The target was the bacterial nucleoid-associated protein KGZ58_08070, possibly one domain of it: MSMPNMQQMMKQVQKMQKQMEKVQSELELKTLTVEVGGGAVKVTANGKQQILKIEIEKDVINPDDKEMLEDLVLAGVNKAHEEASKMASEEMSKATSGLVPNIPGLDMLGM

The starting binder was a nanobody: QVQLQESGGGLVQPGGSLRLSCAASGRALRTLMSGWFRQAPGKGREFVASISPKSGGTDYTDSVKGRFTISRDNAKNTMYLQMNNLKPEDTATYYCARLSVELFGGYLVPSIHWGQGTQVTVSS

Computed backbone of the complex, before any changes:
């Protein structure tokens, strides 16, 4: 394998950037759903960490215990955000594996 | 903010000479792969010359070998392209370029930083 010159490295950089743009677009379409409270609250997020849906079981909607509902929703949203962030990191790492160019003078390692 | 600034372009007769300069700010040129590209009207950018960060080893496209010389002055953080025996086909906008990194989605990825370009026109 010949050592890349600057022209070859420029092509590799453009290829990696295009792949990363593709992954970002695909992450917007990927979703996950988390549950808290034994399924009392379900929260759906996408790979861009947008909250898409909150589903609340009727039997936890109690005007006399507003604090419990608020706690469940808060927990669900935080969990959904955390899981969506993990999914995005995994997809980005997979998509860039093997595409990281060997550029002299740059401290780039596989991601 | 401008990190690479070209100068030294102009109008020159065939057989003439020009010296292009690329002043860098921020990171030193000796730490990153750097070079010159050119773009004629209606065409893509093509590689002209590069200089390696540590060794100072040079590389050139075939059409300029023996006529162009890339060099670097580390004290001034400036890269040069000495162009001799210029021909009409050398007419183009010349860009200096430096390989760098940027954050994308929380990851460091390679990127190319370009100067603004300087026009070289070779005609009688």
């Amino acid at each position: 394998m010949s050592m890349p010159n600057m022209q070859q490295m420029m092509k590799q950089v453009q290829k990696m950037q295009k792949q990363m743009e593709k992954v970002q677009s695909e992450l917007e379409l990927k979703t996950l759903t988390v549950e808290v409270g034994g399924g009392a609250v379900k929260v759906t997020a996408n790979g861009k960490q947008q909250i898409l849906k909150i589903e609340i079981e009727k039997d936890v909607i109690n005007p006399d215990d507003k604090e419990m509902l608020e706690d469940l929703v808060l927990a669900g949203v935080n969990k959904a955000h955390e899981e969506a962030s993990k999914m995005a990191s995994e997809e980005m790492s997979k998509a860039t594996s093997g595409l990281v160019p060997n550029i002299p003078g740059l401290d780039m390692l596989g991601m | 903010q401008v990190q690479l600034q070209e100068s030294g372009g102009g109008l020159v007769q065939p057989g003439g000479s020009l010296r292009l300069s690329c002043a860098a700010s921020g990171r030193a040129l000796r730490t990153l792969m750097s070079g010159w590209f050119r773009q004629a009207p209606g065409k893509g950018r093509e590689f002209v010359a590069s200089i390696s960060p540590k060794s100072g080893g040079t590389d050139y496209t075939d059409s300029v070998k023996g006529r162009f010389t890339i060099s670097r002055d580390n004290a001034k953080n400036t890269m040069y392209l000495q162009m001799n025996n210029l021909k009409p086909e050398d007419t183009a906008t010349y860009y200096c370029a430096r390989l760098s990194v940027e954050l994308f989605g929380g990851y460091l990825v390679p990127s190319i930083h370009w100067g603004q370009g300087t026009q070289v026109t070779v005609s009688s």

The site was rich in methionine. It took in a helical stretch from target Met6 to Leu27, another from Ser85 to Met92, the loop residue Gln49, and a tail running from Pro101 to Met111. Numbering is sequential along each chain and follows no antibody scheme. All structures and binding effects here were computed, so each is a prediction and none a measurement.

The starting nanobody, the initial running best, could not be placed reliably on the target, so its residues had no contacts to describe. The first variant, Ser50Gly + Leu99Arg + Val109Arg, changed CDR2 and CDR3. With these mutations in place, predicted binding fell. The placement stayed uncertain, though two new charges in place of aliphatic side chains may have suited this oily site poorly.

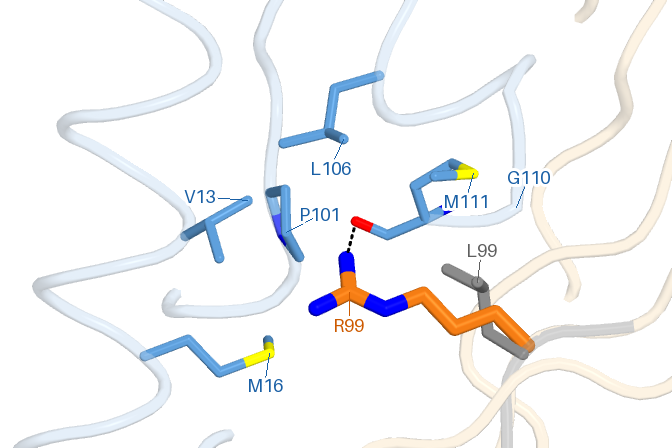
Leu99Arg near target Val13, Met16 and Leu106, with the old binder laid onto the new pose; in all close-ups the old side chain is gray, the new one orange and target residues blue. Throughout, dashed lines are the polar contacts of just the one model drawn; some don't hold up in repeat predictions, and the text doesn't count them.

Pro53Val + Asp59Arg replaced a proline and reversed a charge in CDR2. Predicted affinity roughly matched the running best. Binder Arg59 lay against target Met3 and Asn5, while Val53 found no lasting partner. The new contacts brought no clear benefit, and the starting sequence was kept.

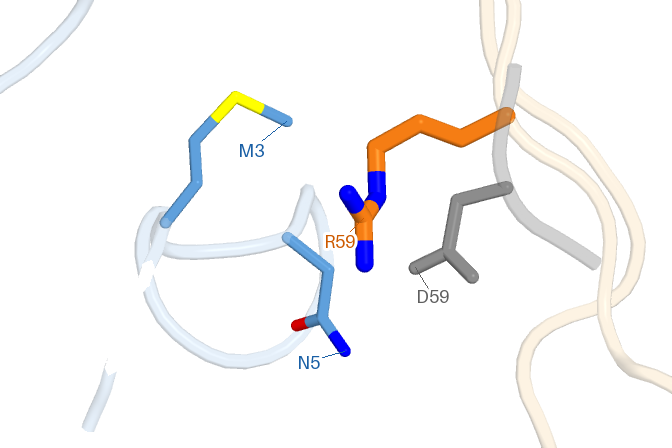
Asp59Arg with target Met3 and Asn5.

Next the binder took on Thr31Ile + Ser34Thr + Gly35Ala in CDR1, together with Pro110Gly in CDR3. Its modeled engagement was impaired, and no dependable pose emerged. Trading proline for glycine may have loosened CDR3, but any of the four could have been responsible.

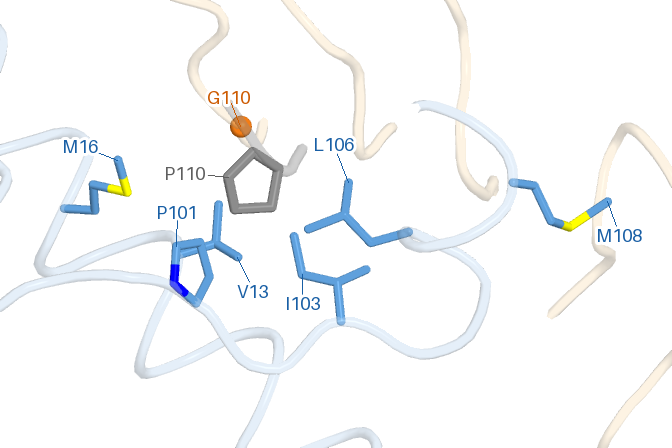
Pro110Gly with target residues including Val13, Met16 and Ile103.

Gly35Ala + Ser50Thr + Tyr107Phe added a methyl group to each of CDR1 and CDR2 and removed a hydroxyl from CDR3. So edited, the binder was expected to bind about as strongly as before. Its position remained unresolved, and the mutations were not retained.

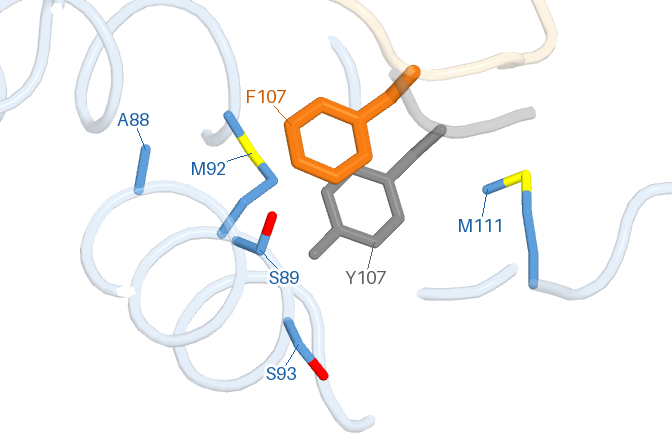
Tyr107Phe with target residues including Ala88, Ser89 and Met92.

Ser52Asp introduced a negative charge into CDR2. This variant was predicted to engage the target about as strongly as the running best did. Binder Asp52 made no consistent contact, which may explain why the charge mattered little.

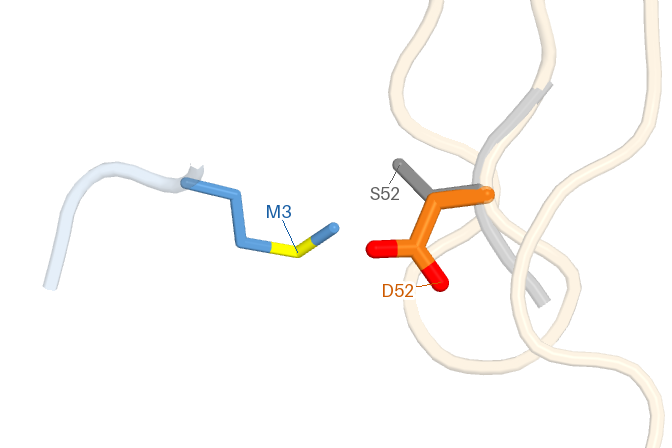
Ser52Asp near target Met3, with the old binder laid onto the new pose.

Ser34Leu + Ala97Tyr enlarged small side chains in CDR1 and CDR3. With both in place, computed binding stayed about level. The added bulk did not settle the nanobody onto the target, and the starting sequence remained the running best.

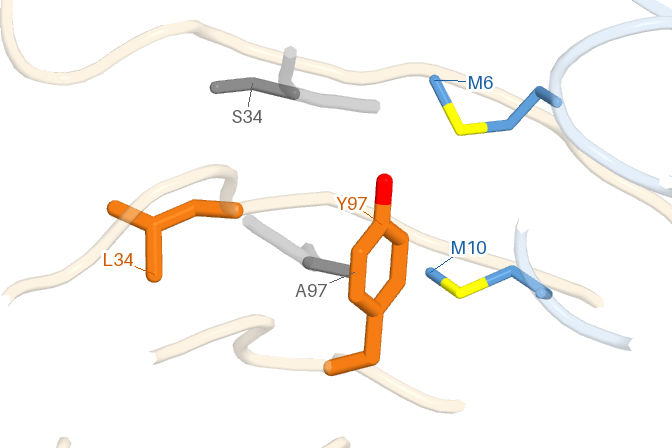
Ala97Tyr and Ser34Leu with target Met6 and Met10.

Val109Met + Pro110Ser altered neighboring CDR3 residues. Predicted affinity decreased, again without a trustworthy pose. Every variant that replaced binder Val109 or Pro110 had fared worse, hinting that this pair helped shape the loop, although neither was changed alone.

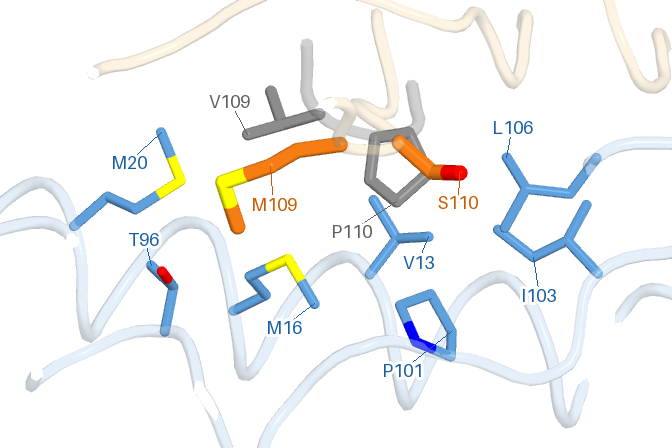
Pro110Ser and Val109Met with target residues including Val13, Met16 and Met20.

The still unplaced binder then took on Leu29Phe + Lys54Arg + Ser111Glu, one mutation in each CDR. Its predicted engagement was enhanced, and it now had a defined pose. Binder Phe29 rested on target Leu109, Arg54 lay along target Met108, and Glu111 just grazed target Val13 and Gln17. An aromatic ring and the long stem of arginine can both cover nonpolar surface, so they may have helped hold the tail, though their shares could not be separated. This variant became the running best.

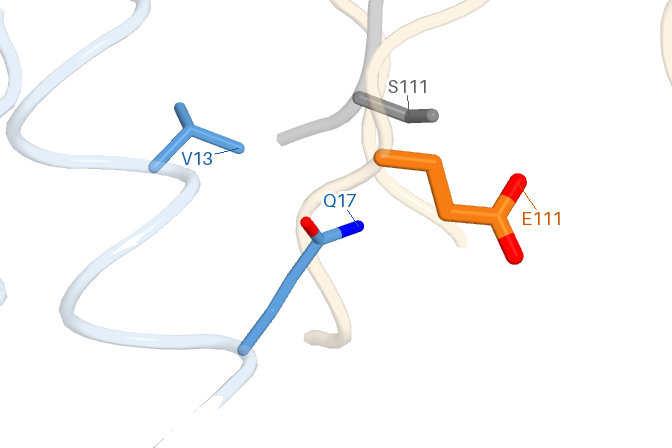
Ser111Glu with target Val13 and Gln17.

Leu32Ser + Ser34Thr + Leu99Asp + Tyr107His changed residues that now had known partners. In CDR1, Leu32 had sat against target Gly105, and Ser34 had brushed target Met6. In CDR3, Leu99 had met target Met9, Met10 and Val13, and Tyr107 had met target Met20, Met92 and Ser93. The edited binder was expected to bind much less strongly, and its pose became unreliable. Making several hydrophobic contacts polar probably undid the interface, and aspartate would be especially costly to bury among methionines.

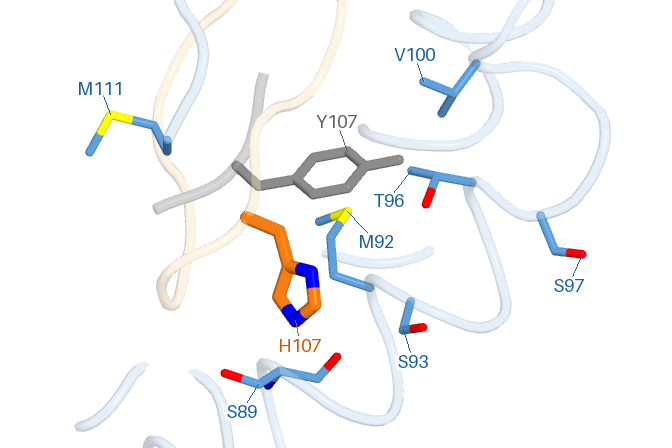
Tyr107His with target residues including Ser89, Met92 and Ser93.

Phe104Ser replaced a CDR3 ring that had no regular contact with the target. The variant was predicted to engage more strongly than the running best did, and was carried forward. Binder Ser104 had no regular contact either, and Leu99 lost its hold on target Val13, so the contacts did not explain the gain. Removing an unused hydrophobic group may have let the loop settle more comfortably.

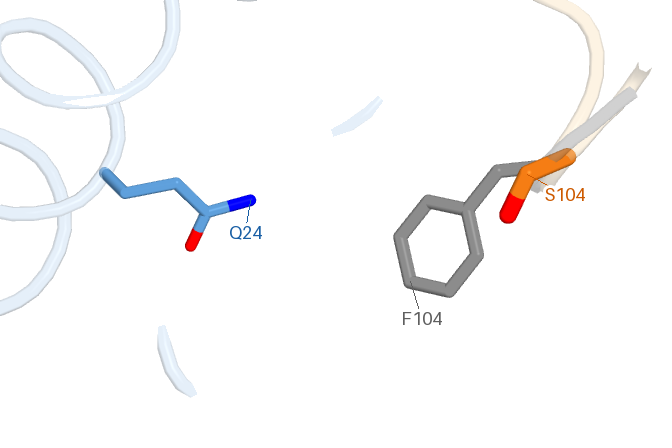
Phe104Ser near target Gln24.

Ser52Ile + Gly106Gln + Tyr107Phe + Leu108Ile followed. Binder Ser52 and Gly106 had lacked stable partners, Tyr107 had rested on target Met20 and Met92, and Leu108 on target Leu106, Leu109 and Met111. With these mutations in place, predicted binding rose, giving a new running best.

Binder Ile52 reached target Pro104, and Gln106 hydrogen-bonded to target Gln49, Ser85 and Ser89, including the backbone of Ser85. Binder Phe107 nestled among target Gln24, Leu27, Ala88 and Met92, while Ile108 kept target Leu109 and Met111. Elsewhere, binder Leu99 traded target Met6, Met9 and Met10 for Val13 and Ile103, and binder Val101 met target Leu109. Glutamine's amide both donates and accepts hydrogen bonds, which plausibly suited the polar patch, but this variant could not apportion the credit.

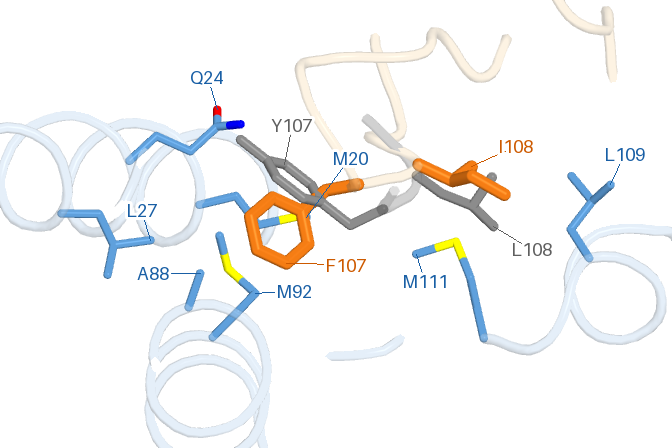
Tyr107Phe and Leu108Ile with target residues including Leu27, Met92 and Met111, with the old binder laid onto the new pose.

Phe107Tyr restored the hydroxyl to the ring lying among target Gln24, Leu27, Ala88 and Met92. Predicted affinity decreased relative to the running best. Binder Tyr107 returned to target Met20 and Met92, giving up Gln24, Leu27 and Ala88. Other contacts shifted too, with binder Leu32 and Leu99 both losing target Ile103. The hydroxyl probably kept the ring from seating near target Leu27 and Ala88. This isolated an advantage for phenylalanine that had not shown when Tyr107Phe accompanied other mutations in the unplaced starting binder. Phe107 stayed.

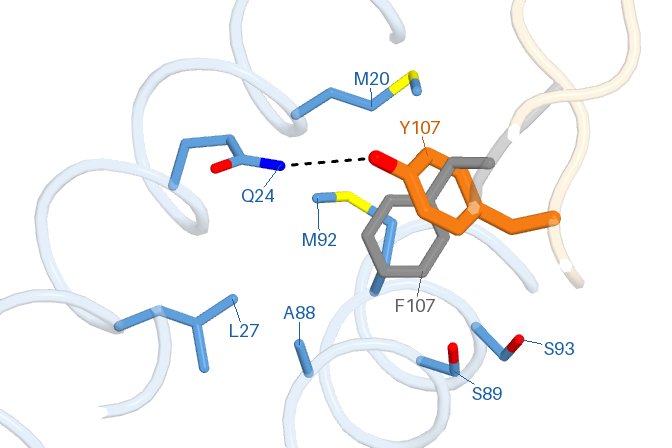
Phe107Tyr with target residues including Met20, Leu27, Ala88 and Met92.

The binder next took on Ser34Gly, at the CDR1 position that skimmed target Met6. Its modeled engagement was roughly preserved. Gly34 skimmed the same methionine, and binder Leu99 exchanged target Ile103 for Met10. The serine side chain apparently contributed little, and the running best was unchanged.

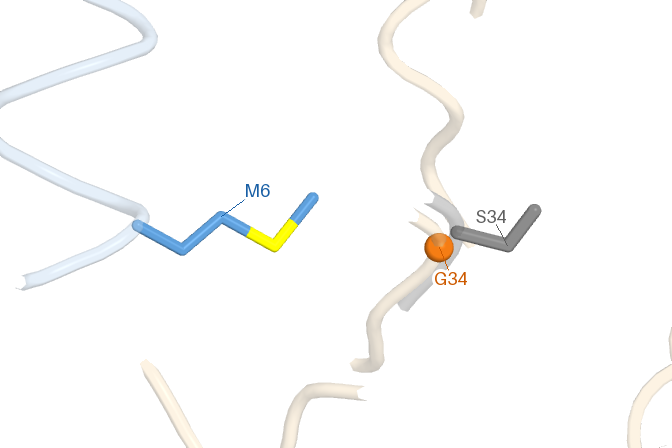
Ser34Gly with target Met6.

Met33Thr + Ser34Thr + Ser50Arg altered a cluster of CDR1 and CDR2 residues around target Met6. Binder Met33 had pressed against it and target Met9, Ser50 had leaned on it, and Ser34 had touched it lightly. This binder was expected to bind far less strongly, and it could no longer be positioned with confidence. A large, charged arginine may have crowded the methionine, or the threonines may have fitted poorly. Ser34Thr had appeared only in weaker variants, but never alone.

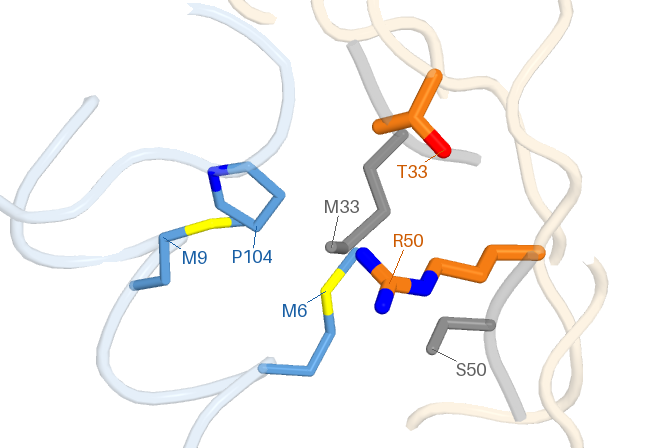
Met33Thr and Ser50Arg with target Met6, Met9 and Pro104.

Thr31Ile + Met33Pro changed CDR1, where Thr31 had made no persistent contact and Met33 had covered target Met6 and Met9. The variant was predicted to engage the target more strongly, and became the running best. Binder Ile31 lay against target Gly105, Met108 and Leu109, and Pro33 against target Met9 and Ile103. Binder Leu32 moved from target Ile103 to Leu109, and binder Leu99 regained target Met6 and Met9 while releasing Val13. Binder Ile108 lost target Leu109.

Isoleucine probably gave the tail a better nonpolar surface than threonine had, while proline may have stiffened the loop. Thr31Ile had earlier been part of a weaker variant, so its value may have depended on its companions or on an established pose.

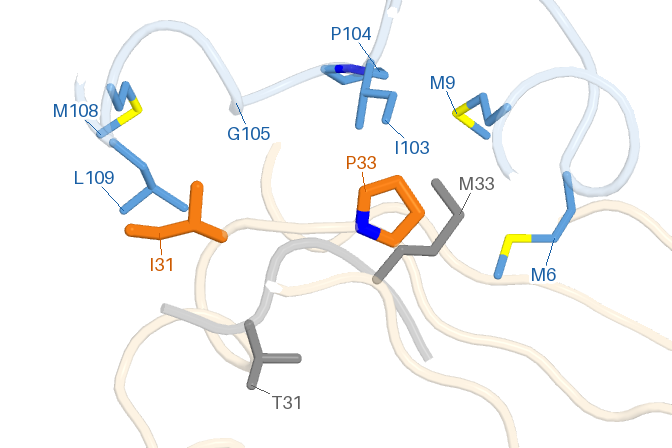
Met33Pro and Thr31Ile with target residues including Met9, Ile103, Met108 and Leu109.

Ala28Thr enlarged a CDR1 residue that had only glanced against target Leu109. With it in place, computed binding fell. Thr28 had no sustained contact, binder Ile31 lost target Gly105 and Leu109, and binder Leu32 also lost Leu109. New contacts from binder Leu99 to target Met10 and from binder Glu111 to target Gln17 did not compensate. The branched side chain probably nudged CDR1 away from the tail, and Ala28 was kept.

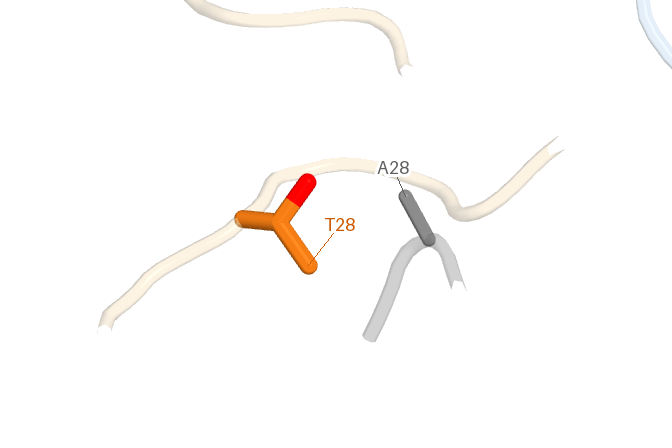
Ala28Thr, with the old binder laid onto the new pose and no target residue near enough to draw.

Arg30Gly + Ser55Gly removed side chains from CDR1 and CDR2 that had no steady partners on the target. Predicted affinity decreased sharply. The glycines had no steady partners either, but binder Ile31 and Leu32 lost target Gly105, and Leu32 also lost target Leu106. The drop came despite a new salt bridge from binder Arg54 to target Asp107, and new contacts from binder Pro33 to target Pro104 and from binder Ile52 to target Met9. Glycine's flexibility may have unsettled the loops, suggesting that residues outside the interface can support those within it.

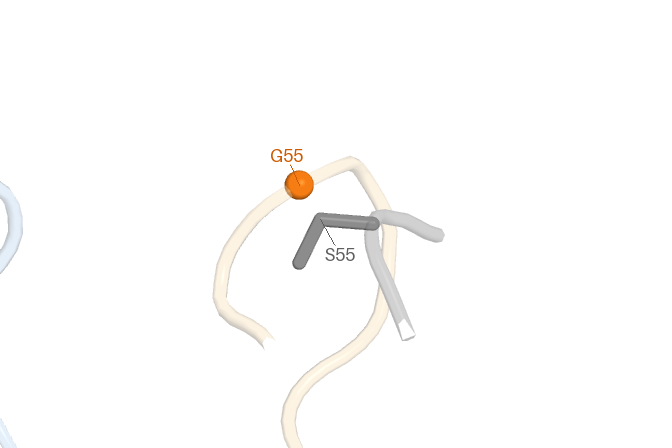
Ser55Gly, with the old binder laid onto the new pose and no target residue near enough to draw.

The best design overall was therefore the one reached with Thr31Ile + Met33Pro. It also carried Leu29Phe + Ser52Ile + Lys54Arg + Phe104Ser + Gly106Gln + Tyr107Phe + Leu108Ile + Ser111Glu. It had a confidently modeled interface and was predicted to bind far better than the start.

Its sequence was: QVQLQESGGGLVQPGGSLRLSCAASGRAFRILPSGWFRQAPGKGREFVASIIPRSGGTDYTDSVKGRFTISRDNAKNTMYLQMNNLKPEDTATYYCARLSVELSGQFIVPEIHWGQGTQVTVSS

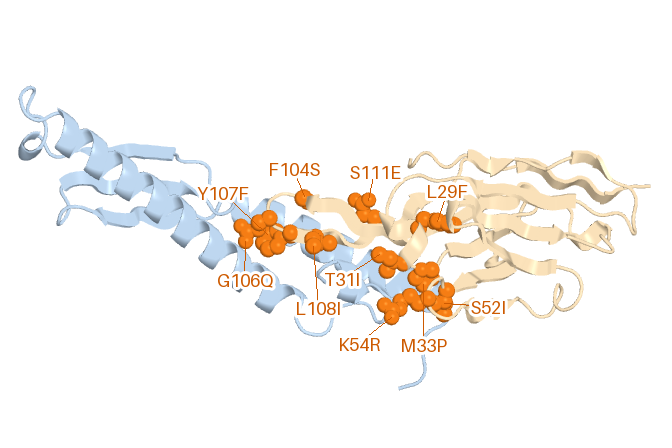
The final complex, with the target pale blue, the binder pale orange and the side chains that differ from the start shown as orange spheres.

Overall, the predictions favored a broad hydrophobic surface with a few well-placed polar groups. The target's tail, from Ile103 to Met111, was held by nonpolar side chains at binder Ile31, Leu32, Pro33, Ile52, Val101 and Ile108, helped by Arg54. The target helix from Met6 to Met20 was covered by the binder's framework aromatics Phe37, Phe47 and Trp114, its CDR3 residues Leu99, Val109, Pro110 and Ile112, and a small Ser50.

The clearest single preferences were for phenylalanine over tyrosine at binder position 107, beside target Leu27, Ala88 and Met92, for serine over phenylalanine at 104, and for alanine over threonine at 28. Neutral hydrogen bonders suited the polar spots: binder Gln106 paired with target Gln49, Ser85 and Ser89, and in the final model binder Ser104 paired with target Gln24.

On evidence from combined mutations only, the predictions argued against charge at binder positions 50, 99 and 109, polar replacements for Leu32, threonine at 34, loss of Pro110, and glycines at 30 and 55. They favored designs that kept CDR1 seated on the target's tail, since contacts gained elsewhere, even a salt bridge, did not rescue variants that loosened it.